The target is a bacterial phasin domain-containing protein.

Target sequence: MNIEQHMAAATRIERSLQKCTVQDWEMKIEGAMLAGTHWLNATLHRMGVTQPAADVFHSYLLTVNEYRRLCVAADETVRALSEIEDLRPPFVRGNWQGAQAAADRALALLSAIRVKVTQAG

Starting minibinder sequence: RFARFIERLRAFRRRVASSADEALLVDDFIESWFRFERGASGVLRRYKNDDDVDESDARRFRSIEEDLFFF

Co-folded model of the target and the binder:
Amino acid sequence: MNIEQHMAAATRIERSLQKCTVQDWEMKIEGAMLAGTHWLNATLHRMGVTQPAADVFHSYLLTVNEYRRLCVAADETVRALSEIEDLRPPFVRGNWQGAQAAADRALALLSAIRVKVTQAG
Amino acid sequence: RFARFIERLRAFRRRVASSADEALLVDDFIESWFRFERGASGVLRRYKNDDDVDESDARRFRSIEEDLFFF
């Protein structure tokens, strides 16, 4: 997926997230992961670190060496997305208390990713 | 796990899709989510055939695959 397609997809997902309410913590966390991943792929393609044929899908599916290389290029974005990813097991697949706060954190991290990626471009 | 999230996704769609435009927006979200799951599954399959993956990474990926709904 090229840079423009990623940015457009991230923007559409963020519009869907605006319709979430306090009861939609799972959608907020999943949507933050999806949109954040699109923002990450857009900036990695822009930097020439990855090609459109080789999108990243999850930070936890990176080897330790791959994770380090991506952090050299886009440290804040990779770390923020990894934090969003860590919210999914307890609050999307599980039923831990504090899911609304976790969803708010996920959306705050997504906003930081968007700002970082769109400021650079 | 999967069934519960799909039910919540359908409930979300019913609640927010009051027009054709809103329905398309939610369907784009759903399609992106499924495309992402297919991409993640492809990464895991490629990893299984890569002898250069460190043992600690291989062990971690096997654990993720067993829990994989949608990575």
């Amino acid at each position: 997926m090229n840079i423009e397609q990623h940015m457009a997809a991230a923007t559409r997902i963020e519009r869907s997230l605006q319709k979430c309410t306090v009861q939609d913590w799972e959608m907020k966390i999943e949507g933050a992961m999806l949109a954040g991943t699109h923002w990450l792929n857009a900036t990695l393609h822009r930097m020439g670190v990855t090609q459109p044929a080789a999108d990243v899908f999850h930070s936890y599916l990176l080897t330790v060496n791959e994770y380090r290389r991506l952090c050299v290029a886009a440290d804040e974005t990779v770390r923020a997305l990894s934090e969003i990813e860590d919210l999914r097991p307890p609050f999307v697949r599980g039923n831990w208390q504090g899911a609304q706060a976790a969803a708010d954190r996920a959306l705050a991290l997504l906003s930081a990713i968007r700002v970082k990626v769109t400021q650079a471009g | 796990r999967f069934a519960r999230f799909i039910e919540r996704l359908r409930a979300f769609r019913r609640r927010v899709a009051s027009s054709a435009d809103e329905a398309l927006l939610v369907d784009d979200f759903i399609e992106s989510w499924f495309r992402f799951e297919r991409g993640a599954s492809g990464v895991l399959r490629r990893y299984k055939n890569d002898d250069d993956v460190d043992e600690s990474d291989a062990r971690r990926f096997r654990s993720i695959e067993e829990d994989l709904f949608f990575f």

Every structure and effect described here comes from a computer model's assessment of the interface, not from measurement.

## Mutant 1

What does F5Q/R35Q do to the starting binder?

Prediction: The mutant is a poorer predicted binder. In helix 1, binder F5 lies against target E26, M27 and E30, whereas Q5 only grazes E30. In helix 2, binder R35 rests on target M1, while Q35 just brushes M1 and F57. Elsewhere, binder R4, F12 and W33 lose contacts with target V92, K19 and E30, respectively. Either mutation could be responsible, and the starting design remains the running best.

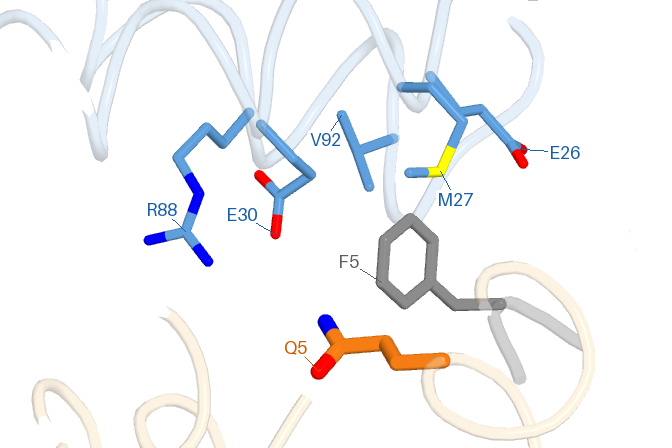
F5Q near target E26, M27 and E30, with the old side chain gray, the new one orange and target residues blue. Dashes in these pictures mark polar contacts in a single prediction; a bond that most other predictions lack is treated as absent in the text.

## Mutant 2

How does F5L, which keeps this position hydrophobic, compare with the running best?

Prediction: F5L is expected to diminish binding. Leucine still reaches target E30 but gives up E26 and M27. Hydrophobicity alone seems insufficient here, perhaps because it takes a broad ring to span this patch.

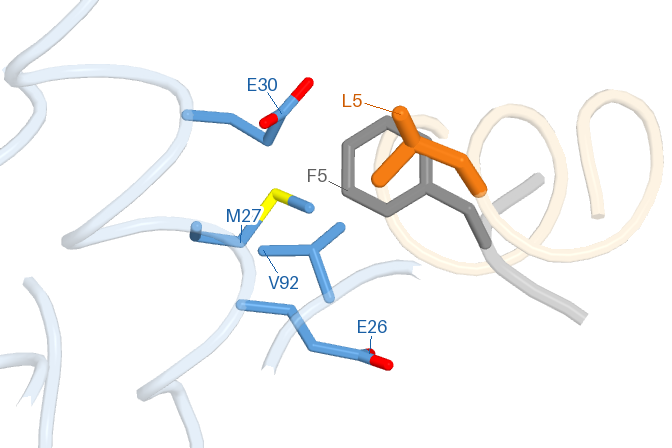
F5L beside target E26, M27, E30 and V92.

## Mutant 3

What follows from R8L/R15T/E22Y/F61Y?

Prediction: This is a far poorer predicted binder. In the running best, binder R8, R15 and E22 form salt bridges with target E26, D24 and K19, respectively, and binder F61 in helix 3 sits against target L61, L62 and T63. The mutant cannot be placed reliably, so its contacts are unknown. Removing the paired charges is a plausible cause, though the hydroxyl added at position 61 may also matter.

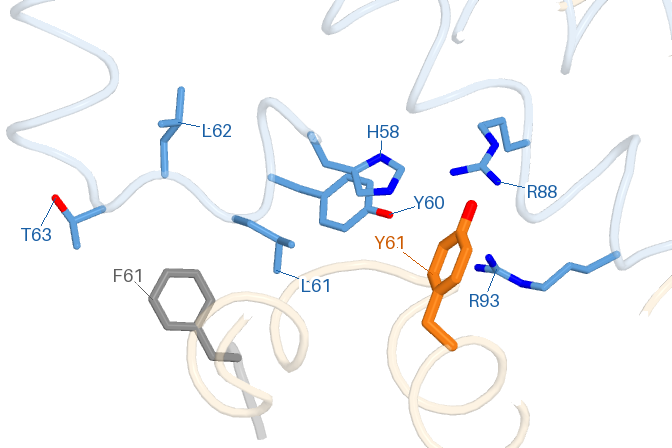
F61Y, overlaid on the earlier design's pose, near target L61, L62 and T63.

## Mutant 4

How does L44G, in helix 2, affect the design?

Prediction: Modelled binding diminishes sharply. Binder L44 makes a hydrophobic contact with target L61, and with glycine no dependable arrangement of the complex emerges. Glycine removes the side chain and tends to destabilize helices, so either effect could explain the loss.

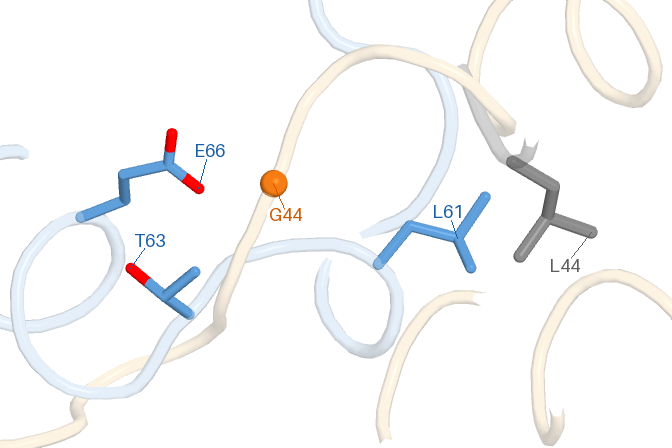
L44G, set on the earlier design's pose, with target L61, T63 and E66.

## Mutant 5

What is the effect of R60Y in helix 3?

Prediction: R60Y makes a much poorer predicted binder. Binder R60 hydrogen bonds to the backbone of target Y60 and L62, while the mutant's position on the target is uncertain. Arginine is flexible and can donate several hydrogen bonds, an arrangement that tyrosine probably cannot reproduce.

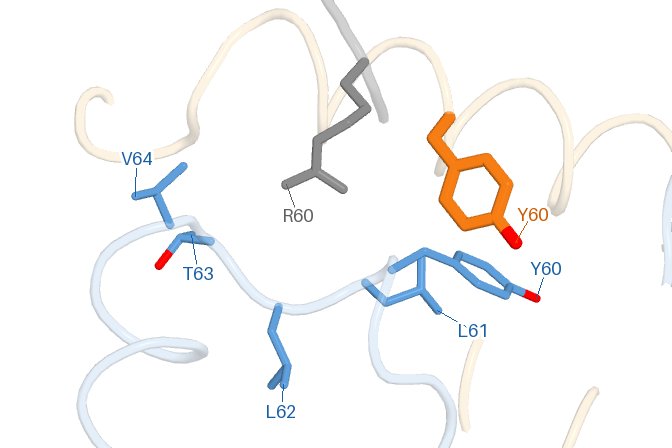
R60Y, superimposed on the earlier design's pose, beside target Y60, L61 and L62.

## Mutant 6

How does the binder fare with R15V in helix 1?

Prediction: The mutation greatly diminishes computed binding. Binder R15 pairs with target D24, a salt bridge that valine cannot form, and the mutant has no trustworthy placement. A positive charge seems important here, which would also fit the result for mutant 3, where threonine takes this position.

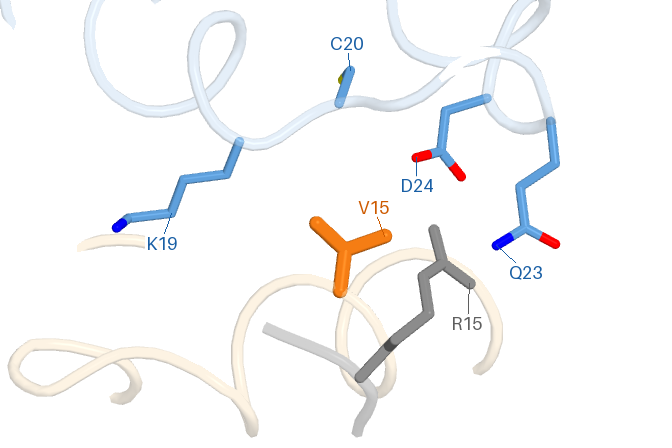
R15V, overlaid on the earlier design's pose, near target Q23 and D24.

## Mutant 7

What happens with F12W/V43L, which enlarges two hydrophobic side chains?

Prediction: The pair yields a far better predicted binder and becomes the running best. In helix 1, binder W12 keeps the contacts that F12 makes with target C20, D24 and M27, and exchanges target K19 for S16. In helix 2, binder L43 meets target L61, as V43 does. The larger side chains may fill the interface more snugly, but their separate contributions are unknown.

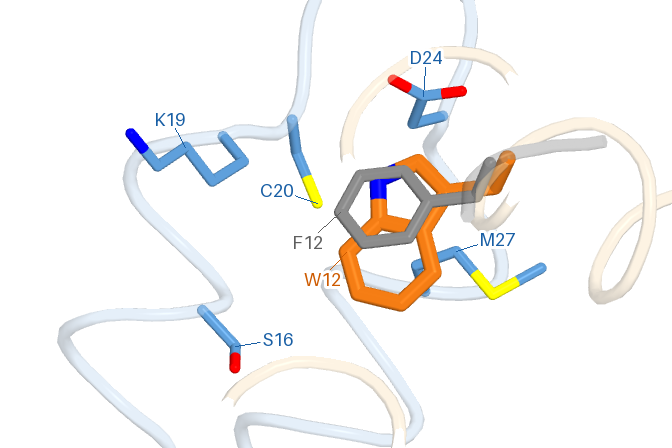
F12W among target S16, K19, C20, D24 and M27.

## Mutant 8

Where does F29W/F36Y, in helix 2, leave the design?

Prediction: It leaves a much poorer predicted binder. Binder W29 retains the contacts of F29 with target I13, S16, G31 and L34, and adds M27 and E30. Binder Y36 stays on target L34 and T37, trades M33 and H58 for H38 and F57, and hydrogen bonds to H38. These contacts do not explain the drop, although the extra bulk may fit awkwardly.

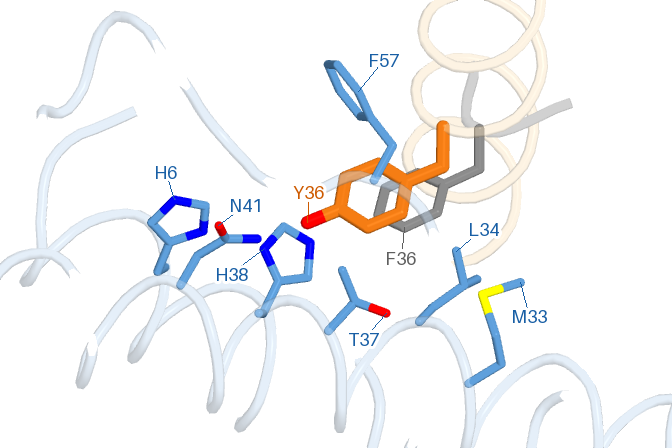
F36Y with target M33, L34, T37, H38 and F57.

## Mutant 9

What does S32W, also in helix 2, change?

Prediction: S32W is predicted to boost binding and joins the running best. Binder S32 only skims target L34, whereas W32 lies against target M1, A9, I13 and H38. The large ring appears to cover a mostly nonpolar patch beyond the reach of serine.

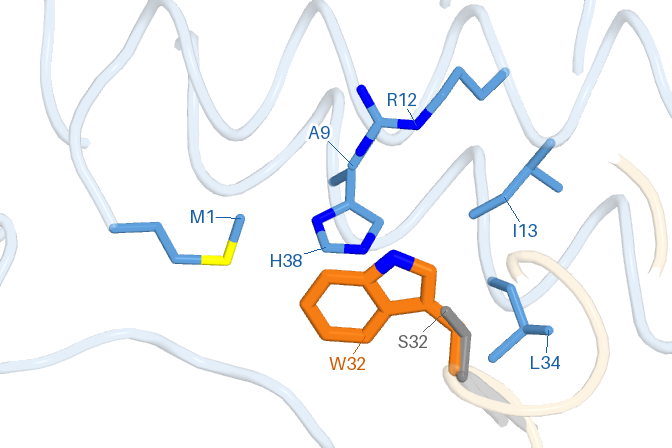
S32W near target M1, A9, I13, L34 and H38.

## Mutant 10

How does R15D/W32F/R60L/L68E compare with the running best?

Prediction: Expected binding is greatly diminished. In the running best, binder R15 pairs with target D24, and binder W32 covers the patch around target A9 and I13. Binder R60 hydrogen bonds to the backbone of target Y60 and L62, and the backbone of binder L68 to target R93. The mutant's contacts cannot be assigned with confidence. Binder D15 could repel target D24, and earlier single mutations suggest that losing either arginine is costly.

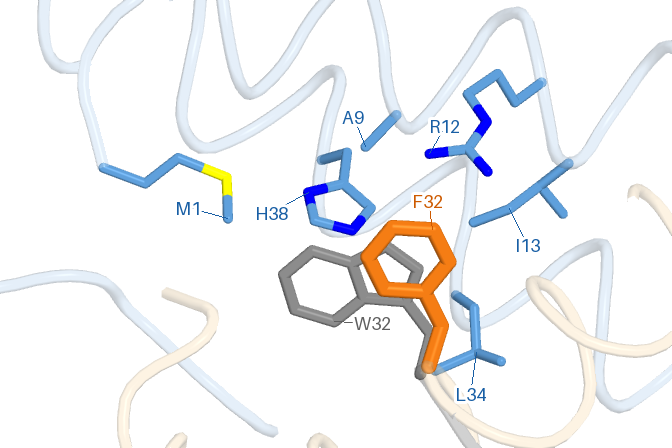
W32F beside target M1, A9, I13 and H38.

## Mutant 11

What comes of G39N/Y47R/L68V/F69R?

Prediction: The result is a better predicted binder, and all four mutations carry forward. In helix 2, binder G39 has no stable contact, but N39 leans on target F57 and hydrogen bonds to H58. Neighboring binder A40 also settles against that histidine. Binder R47 preserves the hydrogen bond of Y47 to the backbone of target L61 and adds a salt bridge with target E66.

In helix 3, binder V68 loses the backbone hydrogen bond to target R93, and position 69 has no lasting contact before or after. The new helix 2 interactions are a likely source of the gain, though no mutation is tested alone.

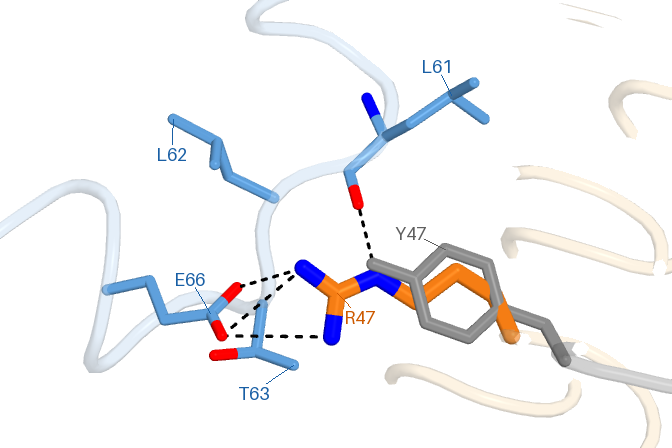
Y47R near target L61, L62, T63 and E66.

## Mutant 12

How does R59A, in helix 3, affect the binder?

Prediction: Computed binding is essentially unchanged, so the running best keeps R59. Neither arginine nor alanine here touches the target consistently, which probably explains the tolerance.

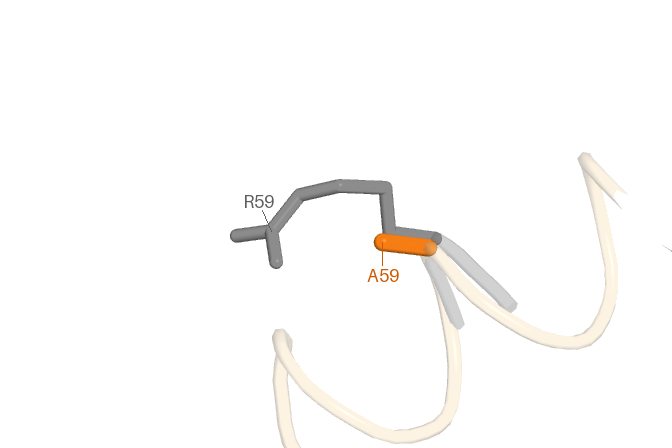
R59A, with no target residue close enough to be drawn.

## Mutant 13

What is the effect of L9I/W12V/E37Q/R47T?

Prediction: Together these make a far poorer predicted binder. Beforehand, binder L9 and W12 both touch target M27, and binder R47 pairs with target E66. Binder E37 forms salt bridges with target R88 and R93, despite lying near the like charge of target E30. The mutant complex is too uncertain to read, so lost packing, lost charges or both could be to blame.

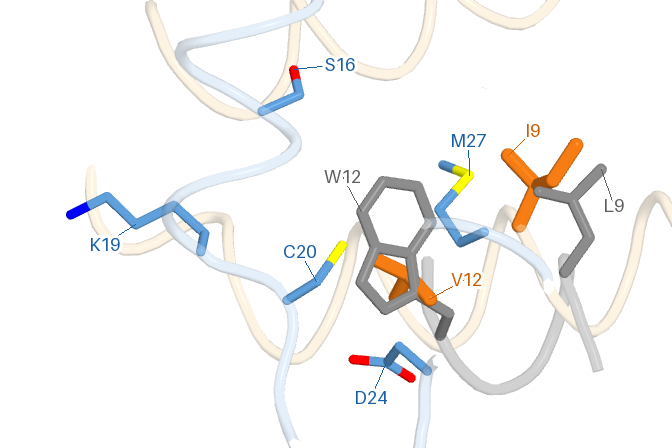
W12V and L9I with target S16, C20, D24 and M27.

## Mutant 14

What happens when F5E places an acid in helix 1?

Prediction: F5E strongly diminishes predicted binding. In the running best, binder F5 contacts target E26, M27, E30 and V92. Binder E5 instead forms a salt bridge with target R93, while binder R4 and R8 lose hydrogen bonds to the backbone of target G94 and Q23, respectively. As with glutamine and leucine, losing the ring seems costly, and the target's nearby glutamates may also repel the acid.

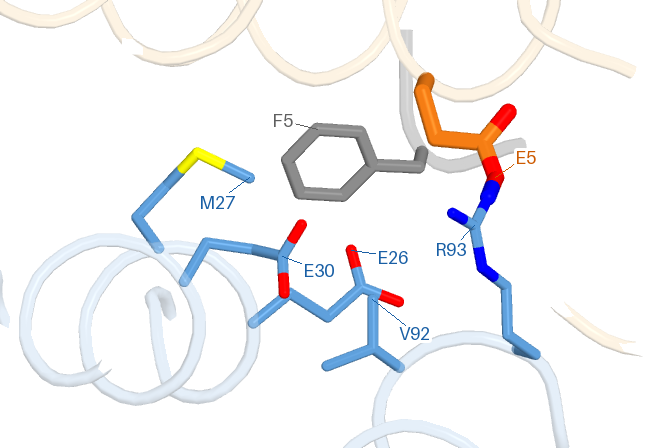
F5E among target E26, M27, E30, V92 and R93.

## Mutant 15

How does the design fare with D28S/F29Q/E37W/D57H?

Prediction: It becomes a much poorer predicted binder. In the running best, binder D28 pairs with target R12, and binder E37 with target R88 and R93. Binder F29 nestles among target I13, S16, L17, G31 and L34, while binder D57 touches target T63 and hydrogen bonds to the V64 backbone. No reliable placement is found for the mutant. Removing salt bridges and putting a polar group in a hydrophobic site may both contribute.

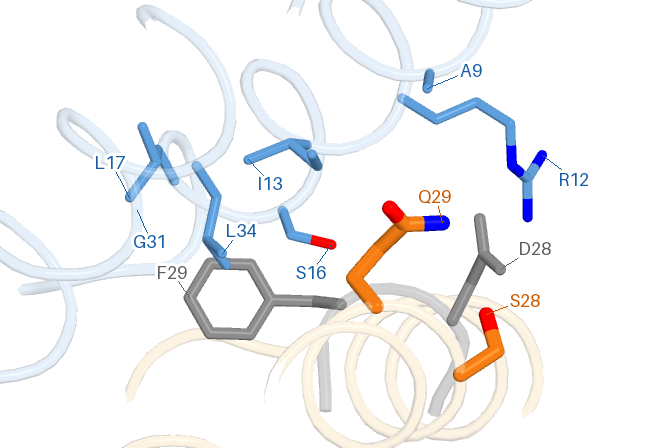
F29Q and D28S, laid over the earlier design's pose, near target R12, I13, L17 and L34.

## Mutant 16

What does W12V do on its own?

Prediction: Modelled binding diminishes steeply. Binder W12 stretches across target S16, C20, D24 and M27, and with valine the binding arrangement is unresolved. Valine is probably too short for a surface that phenylalanine and tryptophan both reach. This mutation could suffice to explain mutant 13, although the others there are not necessarily harmless.

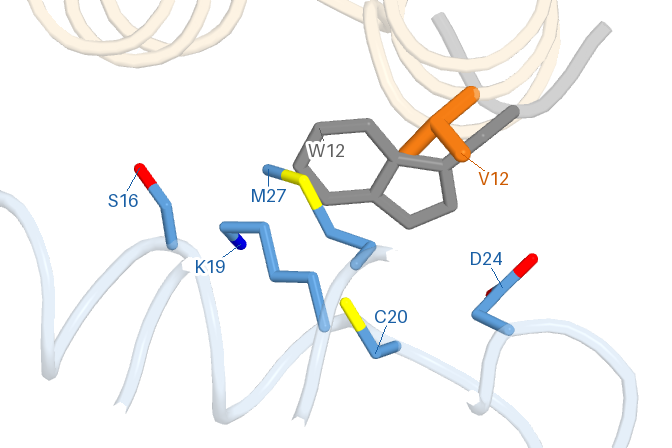
W12V beside target S16, C20, D24 and M27.

## Mutant 17

What follows from L9Q in helix 1?

Prediction: L9Q gives a far poorer predicted binder. Binder Q9 still touches target M27, as L9 does. However, binder F2 loses its contact with target R93, and binder R4 loses hydrogen bonds to the backbone of target V92 and G94. A polar amide may suit the methionine poorly and unsettle the start of the helix.

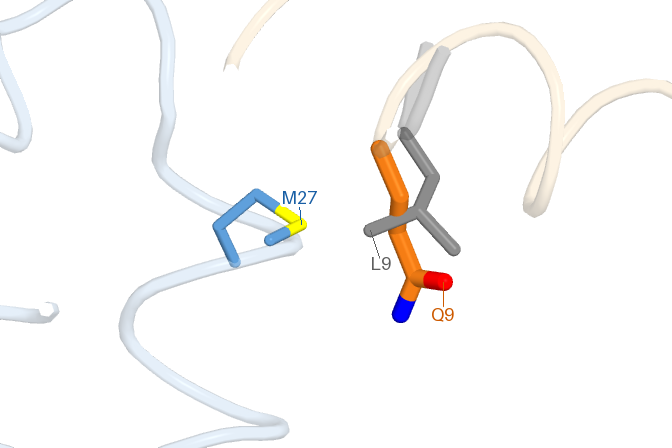
L9Q next to target M27.

## What the target wants

The overall best design carries F12W/S32W/G39N/V43L/Y47R/L68V/F69R and is a far better predicted binder than the start.

Final sequence: RFARFIERLRAWRRRVASSADEALLVDDFIEWWFRFERNASGLLRRRKNDDDVDESDARRFRSIEEDVRFF

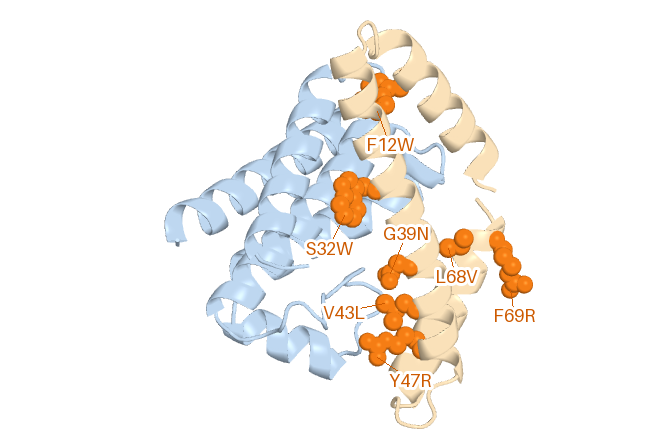
The whole final complex, with the target pale blue, the binder pale orange and side chains that differ from the start as orange spheres.

The predictions favor hydrophobic coverage around target M27 by binder F5, L9 and a large aromatic at position 12. In helix 2, they favor W32 against target A9, I13 and H38, flanked by binder F29 and F36, with leucines at 43 and 44 against target L61.

Among polar groups, they favor binder R15 opposite target D24 and binder R60 at the backbone of target Y60 and L62. Binder N39, R47 and the salt bridges from R8, E22, D28 and E37 also appear useful, but these positions, like 29, 36 and 43, are tested only in combination.

The predictions argue against replacing the ring at binder position 5, shrinking position 12, making position 9 polar, putting glycine at 44, removing arginine from 15 or 60, and enlarging 29 and 36 together.